Redesigning a nanobody against the strand face of a DUF424 family protein

The target is a DUF424 family protein from Fervidicoccus fontis, and the binder is a nanobody of 118 residues. The targeted site poses a mixed chemical problem. Much of it is a greasy surface of aliphatic and aromatic side chains on neighboring strands, which rewards a binder that buries oily groups of matching size. Set among them are tyrosine hydroxyls, an acidic side chain and exposed backbone groups, which need polar partners if they are to be covered without penalty. Everything reported here, structures and rankings alike, was computed by a model, and nothing was measured. Residues in both chains are numbered sequentially along the sequences shown.

Target sequence: MECKGFSLKVFYNERRKFVLVCDFELLGKKFVEGHYILDVSREYYEGECANEEEVAVQIKDADYVSLIGDQSVKLGINEGLVHKDAIVKVQGVPFAIFINTLT

Starting nanobody sequence: QVQLVESGGGLVRPGGSLRLSCAASGSISLIYLMGWYRQAPGKQRELVARIFIGGSTDYADSVKGRFTISRDNAKNAVYLQMNSLKPEDTAVYYCNAEIQNRPGEDYWGQGTQVTVSS

Predicted structure:
């Protein structure tokens, strides 16, 4: 059954919560524009198929959130984690990161 | 793998200026975050300034208004302009990078010494 949502990967490193999210259709793709390479490698980004609500739950308390794709970045904006002026596009594919800045 | 090379450190009198440079090399995905940390003898390493690929910056309170971070995304280079230097700024300054497809992995330079002394 094909995933119509997001790839959601959650892991912890040194007690920090990392959440990697991409639009599912982008898994395994690489986008190149000039010197910029946006790599949606399955090794790092392939997680579980998730819907919007499941992703929203996981990103709200994360220390690090990576978002790739129109729907993933839109969700980050809607949850107040990403300012639209902080989005980077490579071949039209948006990428955004939120990092917890509490010291 | 990413390799970071710092330059620009040195000895300067109080009130002086230095410009640190750091270049990243290697065939890699986006370096979404680059920054400068410093460690003085007997102290923990602390964030000085960082800059995201989109241009947003964060500064430690102790350097605001005196230090300016900038980056050249085409060269994967980051710069720290340090003005109005104080003896308290004396430390080893380290370049740091975080890469889009290697979350949680930090890359560090070898460090460059900055000494502010009369």
């Amino acid at each position: 059954m094909e995933c119509k949502g997001f790839s959601l990967k959650v892991f912890y490193n040194e007690r920090r919560k990392f959440v990697l999210v991409c639009d599912f259709e982008l898994l395994g793709k690489k986008f190149v524009e000039g010197h910029y390479i946006l790599d949606v490698s399955r090794e790092y980004y392939e997680g579980e198929c998730a819907n919007e609500e499941e992703v929203a739950v996981q990103i709200k308390d994360a220390d690090y959130v990576s978002l790739i794709g129109d729907q993933s970045v839109k969700l980050g904006i809607n949850e107040g984690l990403v300012h639209k002026d902080a989005i980077v596009k490579v071949q039209g594919v948006p990428f955004a990161i939120f990092i917890n800045t509490l010291t | 793998q990413v390799q970071l090379v710092e330059s620009g450190g040195g000895l300067v009198r109080p009130g002086g200026s230095l410009r640190l440079s750091c270049a990243a090399s290697g065939s890699i995905s986006l370096i979404y975050l680059m920054g400068w940390y410093r460690q003085a003898p007997g102290k923990q390493r602390e964030l000085v300034a960082r800059i995201f690929i989109g241009g947003s910056t964060d500064y430690a309170d102790s350097v605001k208004g005196r230090f300016t971070i900038s980056r050249d995304n085409a060269k994967n280079a980051v710069y720290l302009q340090m003005n109005s230097l104080k003896p308290e700024d004396t430390a080893v300054y380290y370049c740091n990078a975080e890469i889009q497809n290697r979350p949680g992995e930090d890359y560090w330079g070898q460090g460059t010494q900055v000494t502010v002394s009369s």

In the starting design, the binder's CDR1 residues L30 and Y32 lay over the target's strand residues, L30 near Y36, L38, V90 and F95, and Y32 near Y64, F95, I97 and I99. In CDR2, F52 met target I99 and I53 met V88. In CDR3, Q100 and N101 hydrogen-bonded around target D39 and Y45, R102 rested on Y44, and P103 sat against F11, L20 and Y64. This design was the first template.

The first variant carried L30I/Y32F, two swaps in CDR1. It ranked about the same as the template, which was kept. Binder L30 had touched target Y36, L38, V90 and F95; I30 kept Y36 and L38, added I37, and gave up V90 and F95, while the backbone hydrogen bond to I37 remained. Y32 had hydrogen-bonded to target Y64, and F32 lost that bond but still covered Y64, F95, I97 and I99. The aromatic ring probably supplies most of what this position offers, with the hydroxyl adding little.

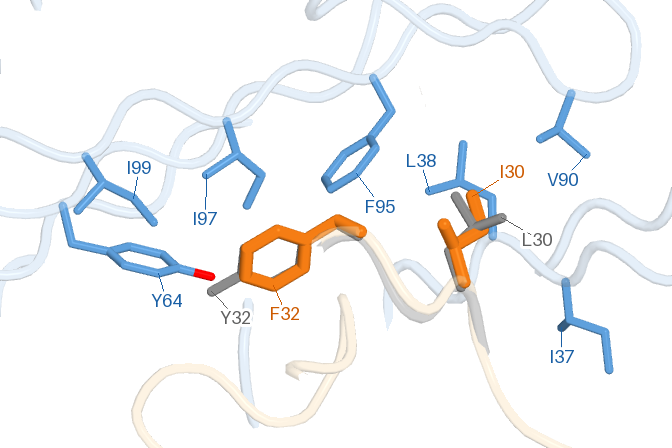
Close-up of L30I/Y32F, with the old side chains gray, the new ones orange and target residues I37, L38, Y64, V90, F95, I97 and I99 blue. Only one of the repeated predictions is pictured each time, with dashes for its possible hydrogen bonds; some don't hold up in repeat predictions, and the text doesn't count them.

The next variant paired G54S in CDR2 with P103I in CDR3. Predicted binding was far stronger, and this variant became the template. G54 had only grazed target V88, whereas S54 rested on A86. P103 had met F11, L20 and Y64; I103 lay against F18, L20, Y64, S66 and I97, and its backbone hydrogen-bonded to Y44. Elsewhere, Y32 lost its packing against Y64, and R102 lost its contact with Y44. An aliphatic side chain plausibly suits the oily patch around F18 and I97, but the two swaps came together, so the gain belongs to the pair.

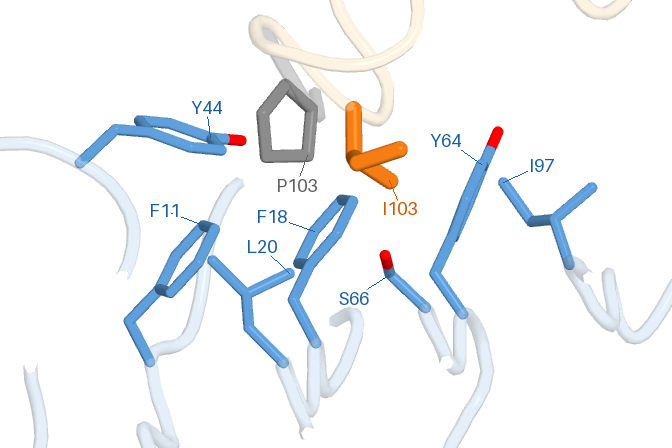
Close-up of P103I, with target residues F11, F18, L20, Y44, Y64, S66 and I97.

Y32D then returned to CDR1, replacing the tyrosine with an acid. The variant ranked far worse, and the template stood. Y32 had been lying against target F95 and I97. D32 stayed near both and gained a hydrogen bond to Y64, yet binder I103 lost its contacts with S66 and I97. A likely reason is that a negative charge is poorly suited to a surface as hydrophobic as F95 and I97, and one new hydrogen bond did not make up for it.

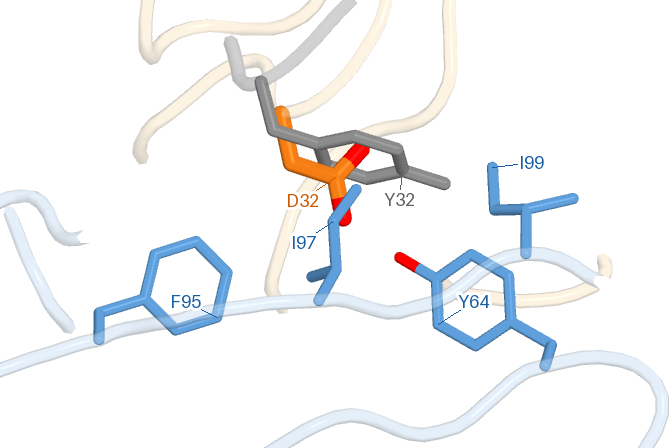
Close-up of Y32D, with target residues Y64, F95, I97 and I99.

N101I was tried next, in CDR3. Predicted affinity was far lower, and the template was unchanged. N101 had hydrogen-bonded to the acidic side-chain residue D39 of the target. The model gave no trustworthy placement for I101, so its contacts cannot be compared. Isoleucine's side chain cannot form hydrogen bonds, which would leave D39 without this partner, and that may be part of the cost.

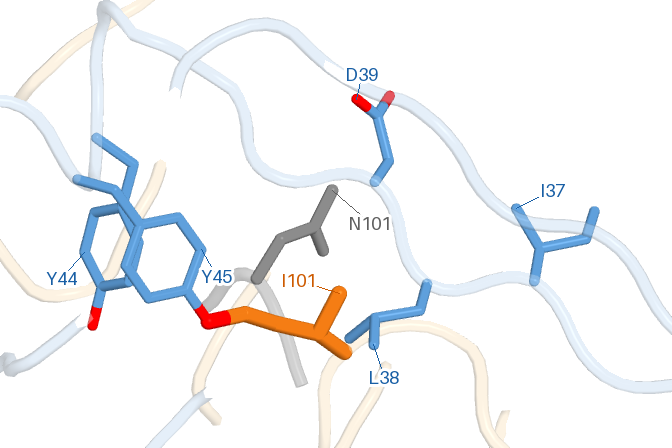
Close-up of N101I, with target residues I37, L38, D39, Y44 and Y45.

Another variant combined two CDR1 swaps, L30Y/L33A. The modelled interface deteriorated badly, and the template was retained. L30 had held a backbone hydrogen bond to target I37 and packed against F95, while L33 had only skimmed I99. Neither new residue was placed reliably. Tyrosine is bulkier than leucine and alanine is smaller, so either change in size could have disturbed the fit; the pair does not show which one mattered.

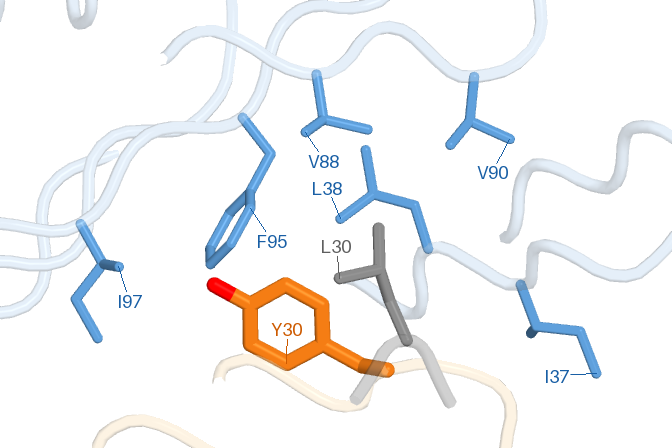
Close-up of L30Y, laid onto the earlier design's pose, with target residues I37, L38, V88, V90, F95 and I97.

R50N changed a CDR2 residue at the margin of the site. It ranked far worse, so the template did not change. R50 had made only slight contact with target T101, and N50 made no lasting contact at all. Binder G104 picked up a backbone hydrogen bond to target N13. The loss of so slight a contact does not explain so large a drop, and the cause remains open.

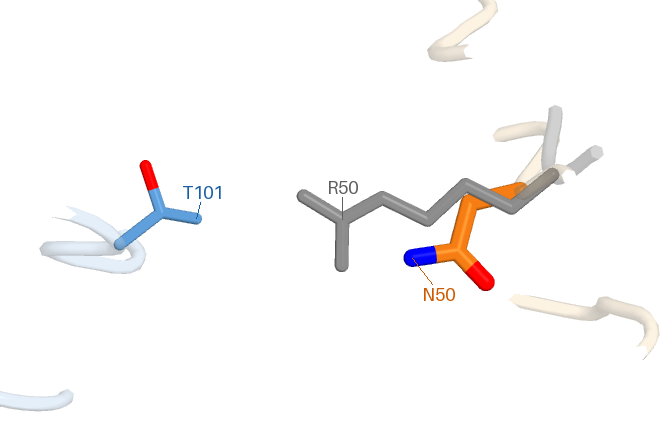
Close-up of R50N, with target residue T101.

S54I/I103L altered both positions that had changed in the template. Predicted binding was weaker, and the template held. I54 rested on target A86 just as S54 had. L103 kept F18, I97 and the backbone hydrogen bond to Y44, but lost L20, Y64 and S66. I53 also came away from V88, and Q100 from Y45, while Y32 gained I99 and G104 gained a backbone hydrogen bond to N13. Leucine is as oily as isoleucine but differently branched, so shape may matter at 103, though the swap at 54 could have contributed.

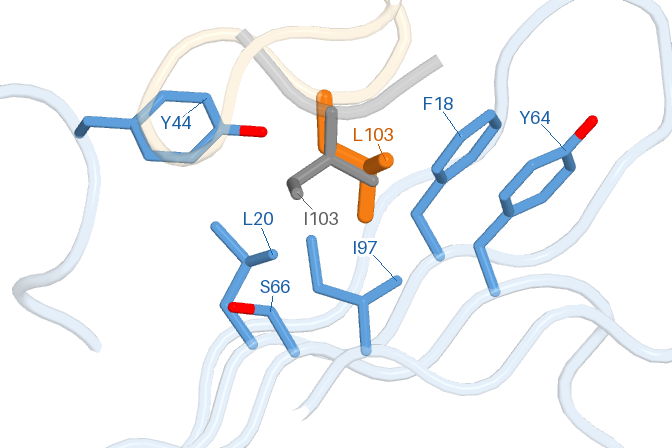
Close-up of I103L, with target residues F18, L20, Y44, Y64, S66 and I97.

I103W/G104I enlarged two neighboring CDR3 residues. The variant ranked far worse, leaving the template in place. I103 had covered F18, L20, Y64, S66 and I97 on the target, and G104 had lightly touched F18 and Y64. The model was not sure where either replacement would sit. Both new side chains are larger than the old ones, so crowding is a reasonable suspicion, but the two effects cannot be separated.

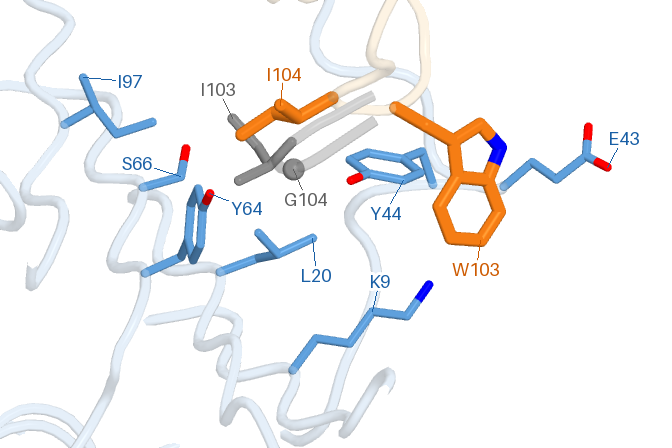
Close-up of I103W/G104I, laid onto the earlier design's pose, with target residues K9, L20, E43, Y44, Y64, S66 and I97.

L33F put an aromatic ring at a CDR1 position near the target's I99. Predicted affinity was far lower, and the template carried on. L33 had made only marginal contact with I99, and the pose of F33 was too uncertain to read. The larger, rigid ring may not fit where leucine did.

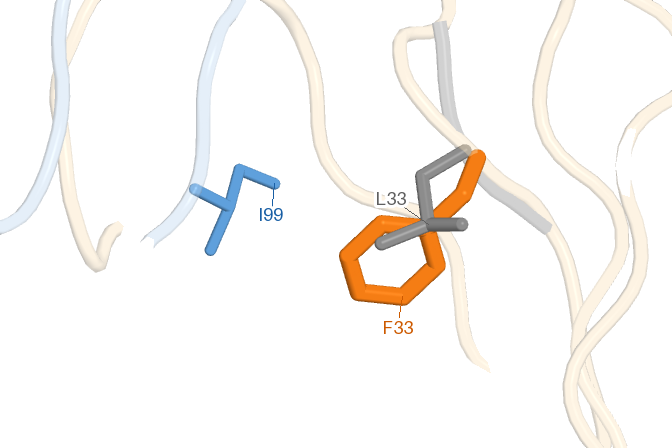
Close-up of L33F, with target residue I99.

I99E replaced an oily CDR3 residue with an acidic one. The variant ranked better and became the new template. Neither I99 nor E99 had a steady contact with the target; the only listed change was that binder L30 now packed against target I37. The contacts therefore say little about the gain. One possibility is that a charged side chain is more at ease than isoleucine where no oily partner is available.

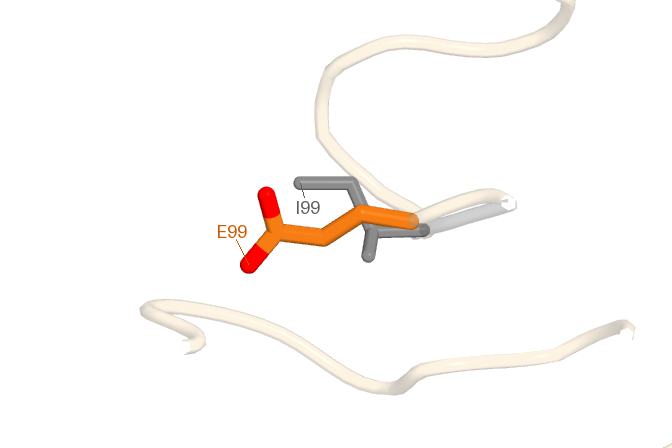
Close-up of I99E, where no target residue is close enough to be drawn.

S29D/F52L joined a CDR1 swap to a CDR2 swap. Predicted binding was far weaker, and the template stayed. S29 had lightly touched target I37 and D39, while F52 had covered I97 and I99. Neither D29 nor L52 was placed with confidence. A new negative charge near the acidic D39 would be expected to be unfavorable, but the loss of the phenylalanine ring is an equally open explanation.

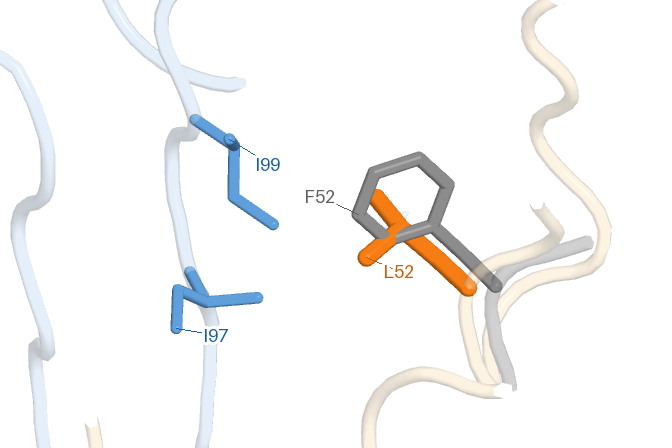
Close-up of F52L, with target residues I97 and I99.

I28S/R50G made two residues smaller, one in CDR1 and one in CDR2. The modelled interface improved, and this variant became the template. S28 grazed target I37 and D39 much as I28 had. R50's slight contact with T101 disappeared with G50, and Q100 no longer packed against Y45. No gained contact accounts for the result, and the swaps were not tested apart. Since R50N had ranked far worse in an earlier template, removing the arginine is evidently not helpful in every form.

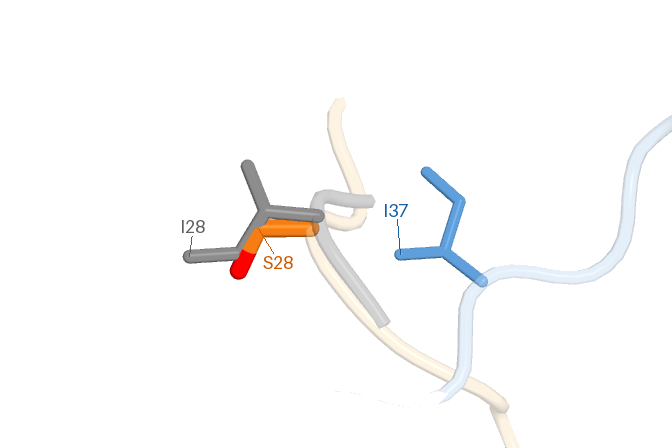
Close-up of I28S, with target residue I37.

Q100V changed the most richly bonded residue in CDR3. It ranked far worse, and the template was kept. The side chain of Q100 had hydrogen-bonded to the backbone of target D39 and to Y45, its own backbone had also bonded to Y45, and it had packed against L38 and F95. V100 had no dependable pose. Valine has no polar side-chain group to replace the glutamine's bonds, which probably explains much of the loss.

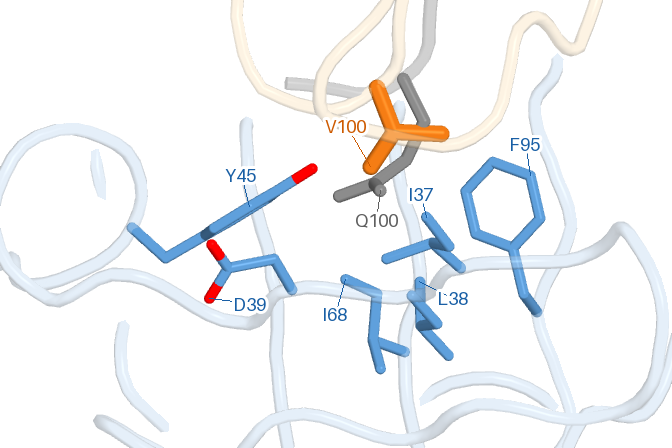
Close-up of Q100V, with target residues I37, L38, D39, Y45, I68 and F95.

Q100M/R102V revisited that residue along with a neighbor. Predicted affinity was again far lower, and the template did not move. M100 covered target L38, Y45 and F95 and kept the backbone hydrogen bond to Y45, but the side-chain bonds to D39's backbone and to Y45 were gone. V102 brushed Y44 just as R102 had. L30 gained L38 but lost V90, and I103 lost S66. Methionine fills space much as glutamine does, which suggests that the lost polar bonds mattered, although R102V may have added to the drop.

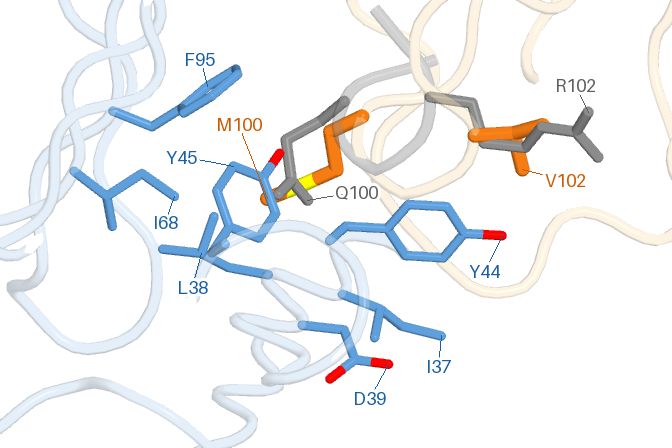
Close-up of Q100M/R102V, with target residues I37, L38, D39, Y44, Y45, I68 and F95.

L33I/N101F combined a CDR1 swap with one in CDR3. The variant ranked far worse, and the template remained. L33 now packed against target L102, and N101 still hydrogen-bonded to D39. The model could not settle the position of either replacement. Phenylalanine, like the isoleucine tried earlier at 101, has no side-chain group to hydrogen-bond with D39, a plausible source of the loss, while the share due to L33I is unknown.

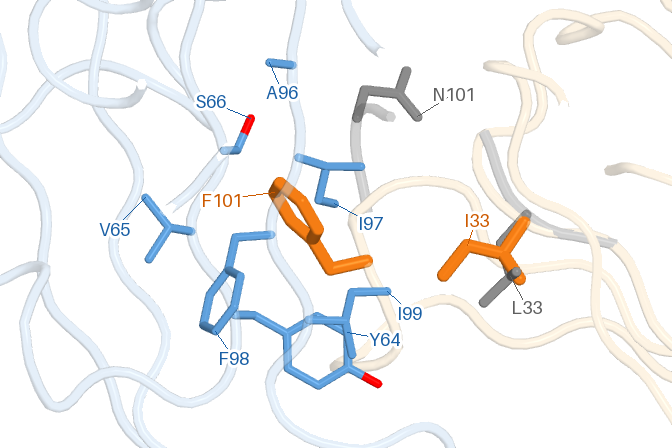
Close-up of L33I/N101F, laid onto the earlier design's pose, with target residues Y64, V65, S66, A96, I97, F98 and I99.

F52L/I53W changed two adjacent CDR2 residues. Predicted binding was far weaker, and the template was not replaced. F52 had covered target I97, I99 and L102, but L52 reached only L102. W53 kept the contacts with Y36 and V88 that I53 had made. Around them, L30 lost I37 and V90, and Y32 exchanged F95 for Y64. The smaller, non-aromatic leucine probably covers less of the oily strand surface, though the bulk of W53 may also have shifted the loops.

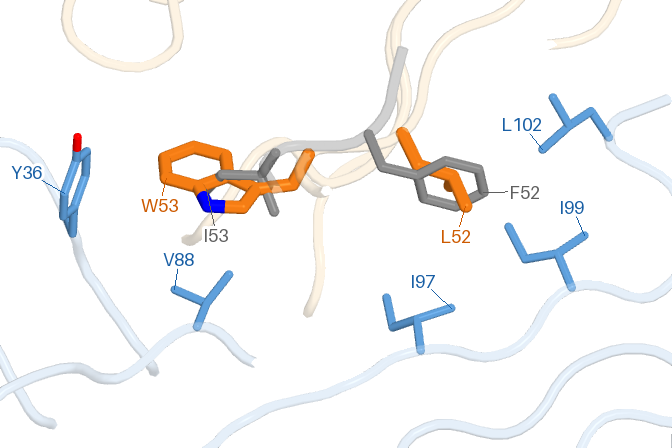
Close-up of F52L/I53W, with target residues Y36, V88, I97, I99 and L102.

The best design overall was therefore the template from I28S/R50G, which also carried G54S, P103I and I99E. It ranked far better than the starting design, and its modelled interface was confident.

Final nanobody sequence: QVQLVESGGGLVRPGGSLRLSCAASGSSSLIYLMGWYRQAPGKQRELVAGIFISGSTDYADSVKGRFTISRDNAKNAVYLQMNSLKPEDTAVYYCNAEEQNRIGEDYWGQGTQVTVSS

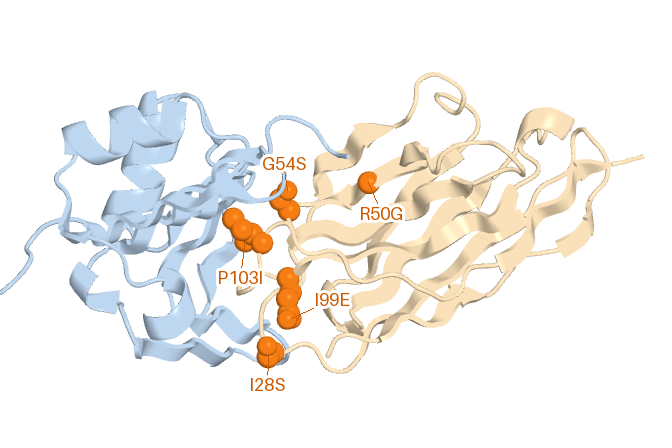
The whole final complex, with the target pale blue, the binder pale orange and the side chains that differ from the start shown as orange spheres.

Taken together, the predictions favor a binder that lays oily side chains over the target's strands and keeps a few precise polar groups at D39 and Y45. At binder position 100, glutamine is favored because its side chain bonds to both; valine and, in a pair, methionine ranked far worse. At 101, asparagine is favored for its bond to D39, and oily replacements are best avoided. Position 32 favors an aromatic ring over F95 and I97: phenylalanine, tested with L30I, was about neutral, but aspartate was very costly. Position 103 appears to favor isoleucine against F18, Y64, S66 and I97, with proline, leucine and tryptophan all ranking lower, though only in paired swaps.

Leucine is the safest choice at 33, beside L102, since phenylalanine alone was very costly and alanine and isoleucine failed to help in pairs. Leucine at 30 and phenylalanine at 52 also look worth keeping, the first for I37 and F95 and the second for I97, I99 and L102, but their replacements were never tested decisively alone. Small serine at 54, against A86, belongs to the best design without proof of its separate value. At the margins, glutamate at 99 was favored on its own, while serine at 28 and glycine at 50 were favored only as a pair; asparagine at 50 is one to avoid. For these outlying positions the contacts offer little explanation, so they are better treated as observations than as rules.